# Helical contacts on a bacterial DUF4440 domain

A valine in a loop of the target, a bacterial DUF4440 domain-containing protein, is the meeting point for both helices of a 65-residue minibinder. Around it lie polar loop residues, nonpolar patches on the target's strands, and a helix bearing a lysine.

Target sequence: MNKEQIENLTQHWINTLGTQSPEQVVNLYTDDAILIPTVSNEIRESKEAKLNYFETFLQKKPKANIIESTVTLNADGATHTGKYVFNLETDQGEKSVTCRFTFQFKQIENGEWKITHHHSSLNPEN

Starting binder: SNEIEAQIKEQKELLDYYMDMMFSLLELMDNADGEDREAYEQQFQQIRAKYNAAEAKLQALKAQQ

The predicted pose of the binder on its target:
Amino acid sequence: MNKEQIENLTQHWINTLGTQSPEQVVNLYTDDAILIPTVSNEIRESKEAKLNYFETFLQKKPKANIIESTVTLNADGATHTGKYVFNLETDQGEKSVTCRFTFQFKQIENGEWKITHHHSSLNPEN
Amino acid sequence: SNEIEAQIKEQKELLDYYMDMMFSLLELMDNADGEDREAYEQQFQQIRAKYNAAEAKLQALKAQQ
Repeated sequence: MNKEQIENLTQHWINTLGTQSPEQVVNLYTDDAILIPTVSNEIRESKEAKLNYFETFLQKKPKANIIESTVTLNADGATHTGKYVFNLETDQGEKSVTCRFTFQFKQIENGEWKITHHHSSLNPEN
Repeated sequence: SNEIEAQIKEQKELLDYYMDMMFSLLELMDNADGEDREAYEQQFQQIRAKYNAAEAKLQALKAQQ
């Protein structure tokens, strides 16, 4: 795997938000993957906890664009860090929010690449 | 029961409302600095706590079904 191929995994996650299916989004993660979302205090360690989060988040019809990207490659994994800008639909109109992200990807036994850790956090003061 | 289902609906509406407020505050933080940004962040943390409470109540209600 090279940098572009890992960036495409994160882009696939972004594109999958557009399906409006919590199940399709969560299927990109391993069942025990760690999800730490920006807007919820709970660290999500189970499939059900991740589904519950995306049931609410996807109601905002999120779209995202990656604006900063760094990839670190390992023998059977990769870490993708950077910033994405979310565009969201709310009752108060469209919102644009910058977050920092870390995705950890690992190749599982059947050759598929899955998310094993995902942290999304506030963009700090510049 | 219809009562539990109504309470579940109420908590889902609260989660939706609090998440909208949080994204509004995050957008404000992106466009602020110094003391203004600190004030928005403090408000964000307060709303996030309410979101967490509503989420916990929703999970408890679902467990009663």

The valine is target Val39, covered by binder Met22, Phe23, Phe44 and Arg48. The binder's first helix also runs past target Lys60, while its second follows the target loop from Ser40 to Arg44.

All structures and effects on binding described here come from computation, not experiment. Each step makes one or two changes to the template, the best binder so far, and is judged against it.

## 1. M19Q and D20E

Together, M19Q and D20E give a large predicted loss of binding. In the template's first helix, Met19 lies against target Thr56, Phe57 and Lys60, while Asp20 forms a salt bridge with Lys60 and a hydrogen bond to the target's Asp91 backbone. The variant cannot be docked reliably, so its contacts are unknown. A polar amide may suit the phenylalanine poorly, or the longer acid may overreach its partners. Neither change is kept.

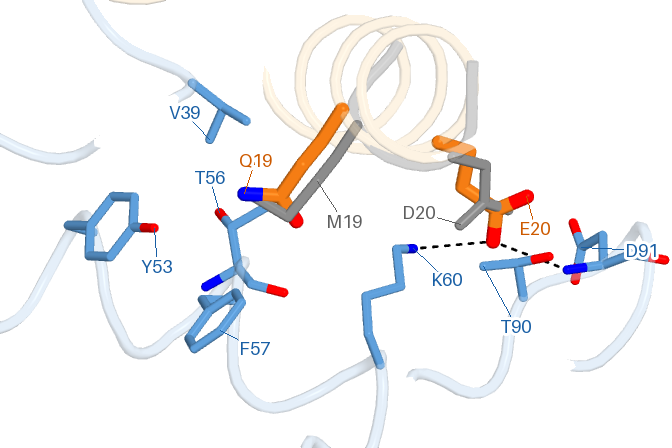
M19Q and D20E near target Thr56, Phe57, Lys60 and Asp91, with old side chains gray, new ones orange and target residues blue. These views use one predicted model apiece and draw its polar contacts as dashes; the text goes by what most predictions agree on, which may be fewer bonds.

## 2. E55P

E55P, in the second helix, is predicted to weaken binding greatly and is discarded. Binder Glu55 hydrogen-bonds to target Ser40 and pairs with target Arg44, despite the like charge of target Glu42 nearby. Proline makes neither bond and only grazes the charged residues. It also lacks a backbone amide hydrogen, so strain in the helix may add to the cost.

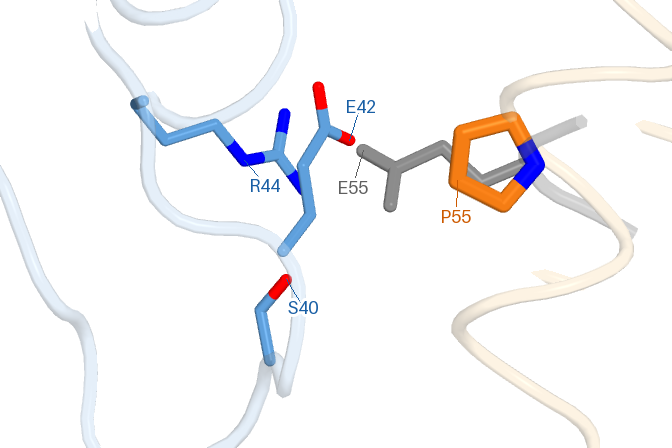
E55P beside target Ser40, Glu42 and Arg44.

## 3. D16S and R48T

Combining D16S with R48T leaves predicted binding about the same, and the template stands. Binder Ser16 replaces a salt bridge to target Lys60 with a hydrogen bond and removes a negative charge near target Asp91. Binder Thr48 rests against target Ser40 and Asn41, but lacks arginine's hydrogen bonds to that loop and its contact with Val39. Both changes may be harmless, or their effects may cancel.

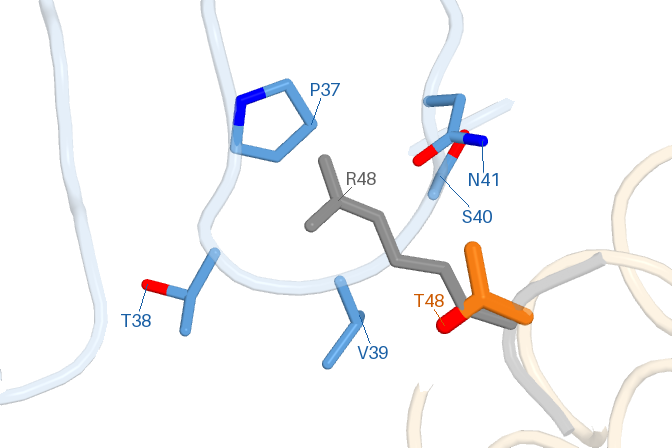
R48T along the target segment from Pro37 to Asn41.

## 4. M22V and E55I

With M22V and E55I, the binder is predicted to bind far more weakly, so both are dropped. Binder Val22 still touches target Val39, as methionine does, but Ile55 gives up the bonds to target Ser40 and Arg44. Since isoleucine fits a helix much better than proline, the missing polar contacts are a plausible cause shared with step 2, although the smaller residue at position 22 may contribute.

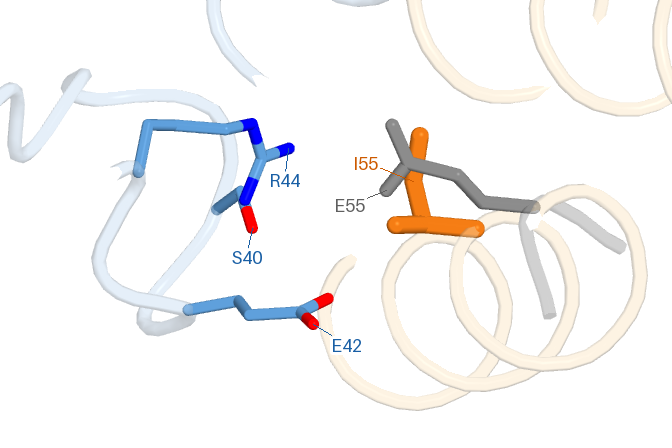
E55I with target Ser40, Glu42 and Arg44.

## 5. E27H and M29F

The pair E27H and M29F makes little predicted difference and is not adopted. Binder His27 loses the salt bridge to target Lys95, yet still leans on that lysine and bonds to the target's Ser96 backbone. Binder Phe29 leaves methionine's partner, target Leu122, and merely brushes target Asn123 and Pro124. Neither the charge pair nor the methionine contact appears essential.

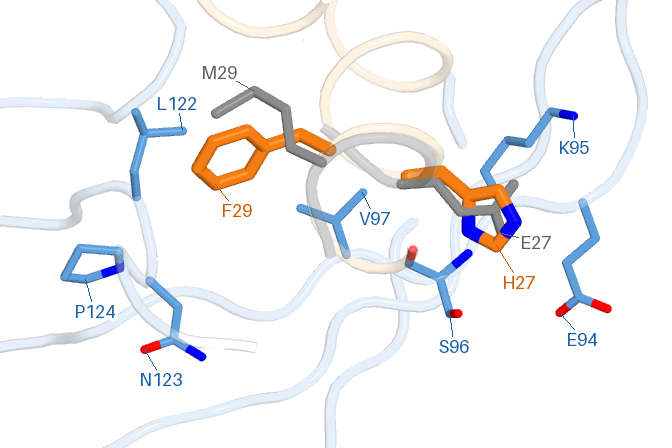
E27H and M29F near target Lys95, Ser96 and Leu122 to Pro124.

## 6. R48Y

R48Y alone is predicted to impair binding, and arginine stays. Binder Arg48 hydrogen-bonds to target Asn41 and to the backbone of target Thr38 and Ser40. Tyrosine still covers the loop and bonds to its backbone at Ser40 and Asn41, but no longer at Thr38. A flexible side chain with several hydrogen-bond donors probably matches this loop better than a rigid phenol.

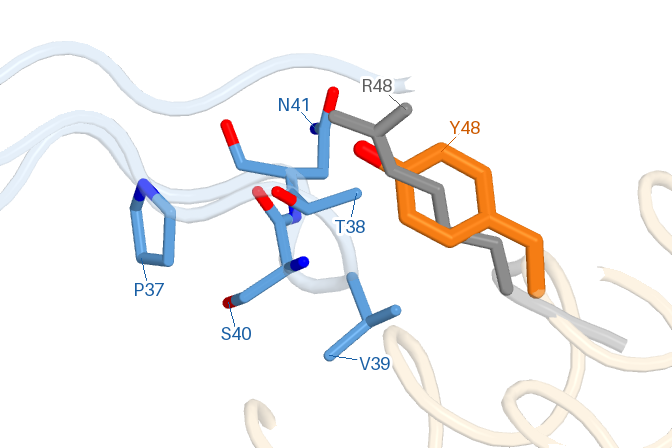
R48Y against target Thr38, Val39, Ser40 and Asn41.

## 7. F23I

Predicted binding is essentially unchanged by F23I. Binder Phe23 sits among target Val39, Phe57, Lys60 and Leu88. Isoleucine keeps Lys60 and Leu88 and exchanges the others for target Thr90 and Lys95. The new packing seems to make up for the old, suggesting that nonpolar bulk can serve here without an aromatic ring. The template retains phenylalanine.

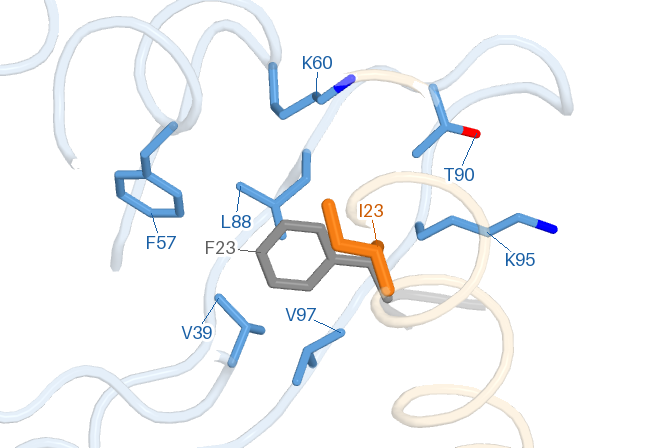
F23I among target Val39, Phe57, Lys60, Leu88, Thr90 and Lys95.

## 8. R37L

R37L brings a predicted loss and is set aside. Near the start of the second helix, binder Arg37 bonds to the backbone of target Asn123 and lies along target Pro124 and Glu125. Leucine, shorter and without a side-chain donor, finds no lasting contact. The change appears to release an anchor on the target's C-terminal stretch.

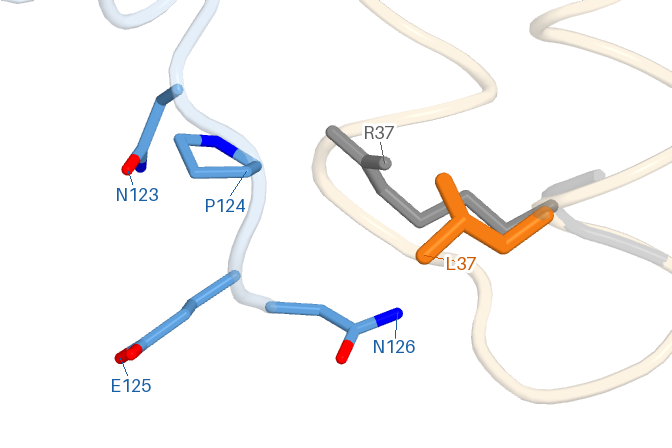
R37L and target Asn123, Pro124, Glu125 and Asn126.

## 9. D16S and Q59R

D16S and Q59R together are predicted to strengthen binding, and both enter the template. Binder Ser16 trades the salt bridge with target Lys60 for hydrogen bonds to target Gln59 and Lys60, and no longer sets an acid near target Asp91. On the binder's second helix, Arg59 forms a salt bridge with target Glu42, whereas the original glutamine scarcely reaches the target. Less repulsion, new attraction or both could explain the gain.

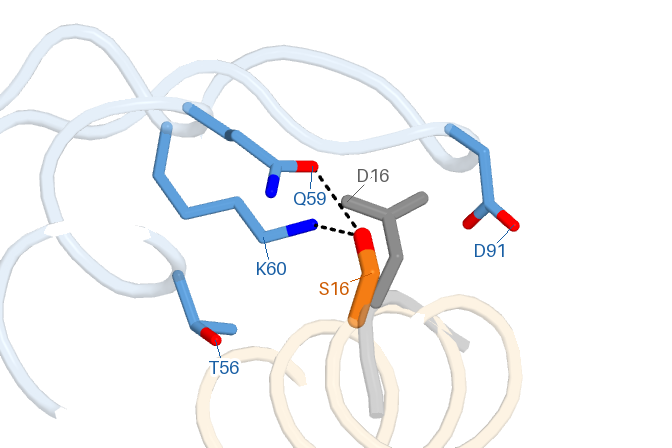
D16S near target Thr56, Gln59, Lys60 and Asp91.

## 10. N52D

N52D yields a predicted gain and is carried forward. Binder Asn52 touches target Asn41 and bonds to its backbone. Aspartate preserves these contacts, settles against target Ser40 as well, and adds hydrogen bonds to both side chains, while binder Glu55 loses its own bond to Ser40. A carboxylate is a strong acceptor, which probably suits the loop's hydroxyl and amide donors without demanding extra room.

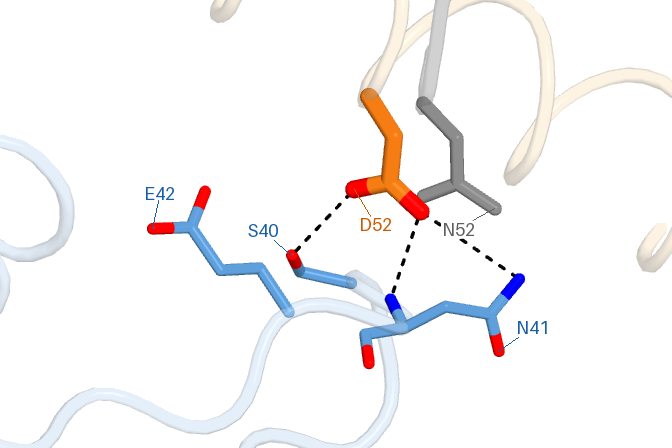
N52D beside target Ser40, Asn41 and Glu42.

## 11. R48D

The charge reversal R48D is predicted to weaken binding and is not kept. Binder Asp48 touches target Ser40 and bonds to its backbone, but loses arginine's hold on target Thr38, Val39 and Asn41. Aspartate is probably too short to span the loop, and its carboxylate cannot donate hydrogen bonds to backbone carbonyls.

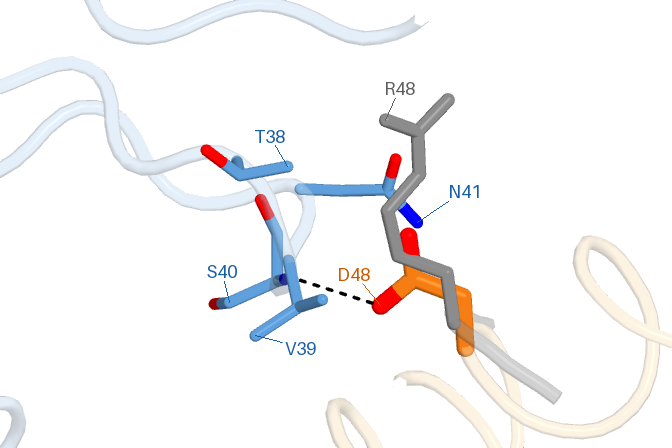
R48D with target Thr38, Val39, Ser40 and Asn41.

## 12. F44L and R59L

F44L with R59L has no appreciable predicted effect, leaving the template as it is. Binder Phe44 covers target Thr38, Val39 and Leu122, whereas leucine only skims Leu122. Binder Leu59 loses the salt bridge to target Glu42. New packing, of binder Met19 on target Tyr53 and binder Tyr51 on target Thr56, may compensate. The result cautions against crediting step 9 to Arg59 alone.

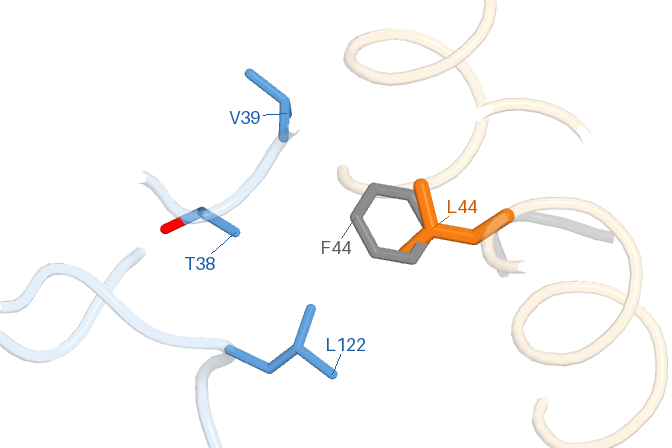
F44L near target Thr38, Val39 and Leu122.

## 13. A56S

A56S is predicted to be roughly neutral, and alanine remains. Neither residue makes a persistent target contact from this position on the binder's second helix, so the added hydroxyl apparently has nothing to recognize.

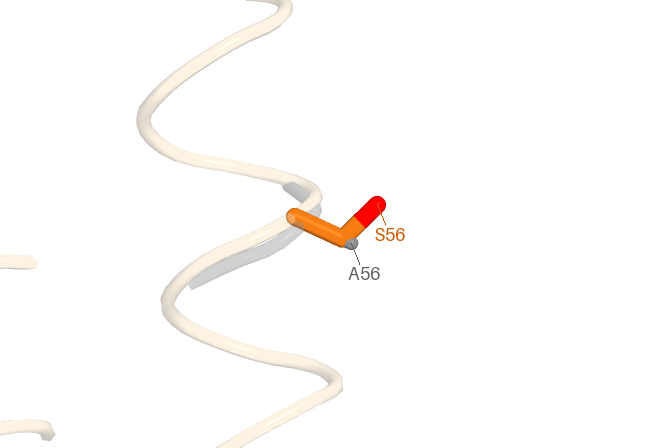
A56S, with no target residue close enough to be drawn.

## 14. S24D and R37N

A binder carrying S24D and R37N is predicted to bind more weakly, and neither change is retained. Binder position 24 exchanges a hydrogen bond to target Gln92 for a salt bridge with target Lys95. Binder Asn37 loses arginine's contacts with target Asn123 and Glu125, and the backbone of binder Gly34 also lets go of Glu125. The resemblance to step 8 suggests that position 37 needs reach as well as polarity, though a cost from Asp24 cannot be excluded.

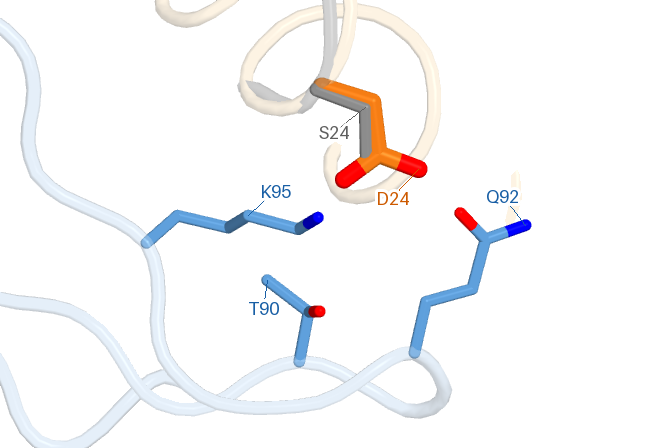
S24D near target Thr90, Gln92 and Lys95.

## 15. D52R and E55K

Reversing two charges with D52R and E55K is predicted to impair binding severely, so the acids stay. Binder Arg52 keeps a hydrogen bond to target Asn41 but loses aspartate's close fit against that residue and Ser40. Binder Lys55 pairs with target Glu42 instead of Arg44. The new salt bridge evidently does not make up for what is lost, although the cost cannot be divided between the changes.

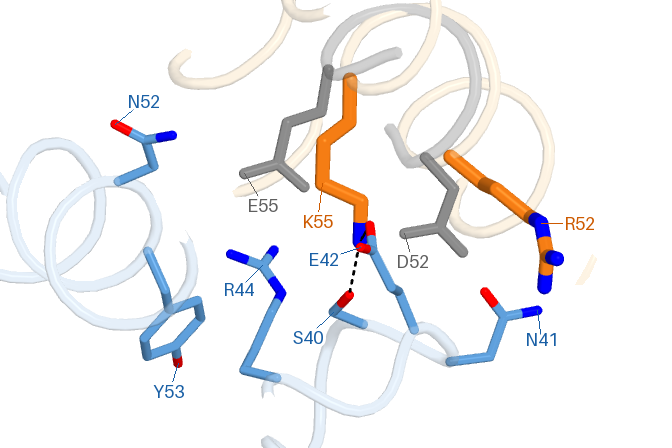
D52R and E55K with target Ser40, Asn41, Glu42 and Arg44.

## 16. R48Q and D52N

R48Q and D52N produce a predicted loss, and the template is unchanged. Binder Gln48 still bonds to target Asn41, but its backbone partner shifts from target Thr38 to Val39. Binder Asn52 surrenders the side-chain hydrogen bonds acquired in step 10. Undoing that step probably accounts for some of the loss, leaving glutamine's share uncertain.

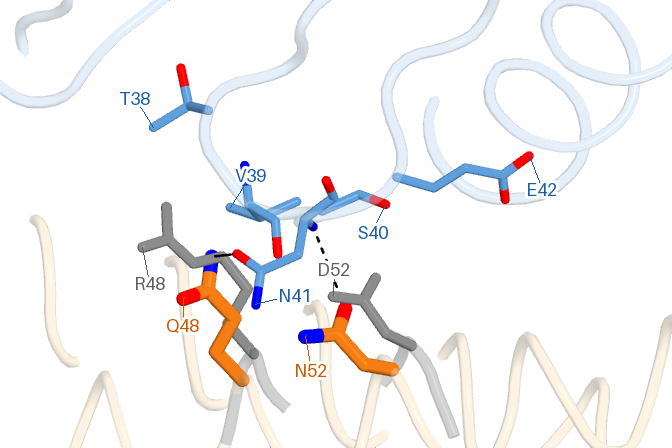
R48Q and D52N along the target loop from Thr38 to Glu42.

## 17. D20L and L26N

D20L and L26N are predicted to weaken binding sharply, and both are rejected. In the template, Asp20 engages target Lys60, Thr90 and the Asp91 backbone, while Leu26 nestles against target Thr38 and Val97. No dependable model of the variant complex emerges, so new contacts cannot explain the result. Plausibly, leucine leaves the lysine without its charge partner, or asparagine fits poorly on a largely nonpolar patch.

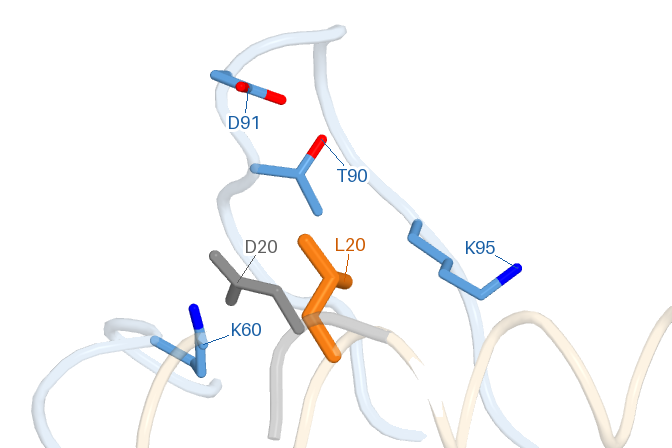
D20L near target Lys60, Thr90, Asp91 and Lys95.

## The resulting binder and the target's preferences

The best design carries D16S, N52D and Q59R, and is predicted to bind far more tightly than the starting binder, with a confidently modelled interface.

Final binder: SNEIEAQIKEQKELLSYYMDMMFSLLELMDNADGEDREAYEQQFQQIRAKYDAAEAKLRALKAQQ

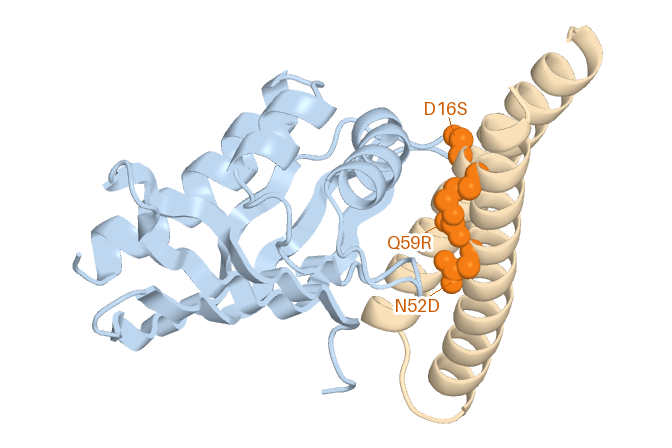
The whole final complex, with the target pale blue, the binder pale orange and side chains that differ from the start as orange spheres.

Along the target loop from Thr38 to Arg44, the predictions favor a long hydrogen-bond donor followed by acids. Binder Arg48 spans the loop, Asp52 engages target Ser40 and Asn41, and Glu55 pairs with target Arg44. They also favor binder Arg37, which reaches the target's C-terminal backbone. Binder Ser16 and Arg59 are supported only as a pair.

On the binder's first helix, the predictions favor keeping Asp20 beside target Lys60, and nonpolar side chains at 19, 22 and 26, although this evidence comes entirely from paired changes. There is more latitude at binder position 23, which accepts isoleucine, and at 27, 29 and 44 in the combinations tried.

The binder changes to avoid, by prediction, are leucine at 37, tyrosine or aspartate at 48, proline at 55, and positive charges at 52 and 55 together. Asparagine at 37 and isoleucine at 55 are also suspect. Across the site, the predictions favor side chains with the length and hydrogen-bonding groups to fit the target's loops, and a new salt bridge is no assurance of a gain.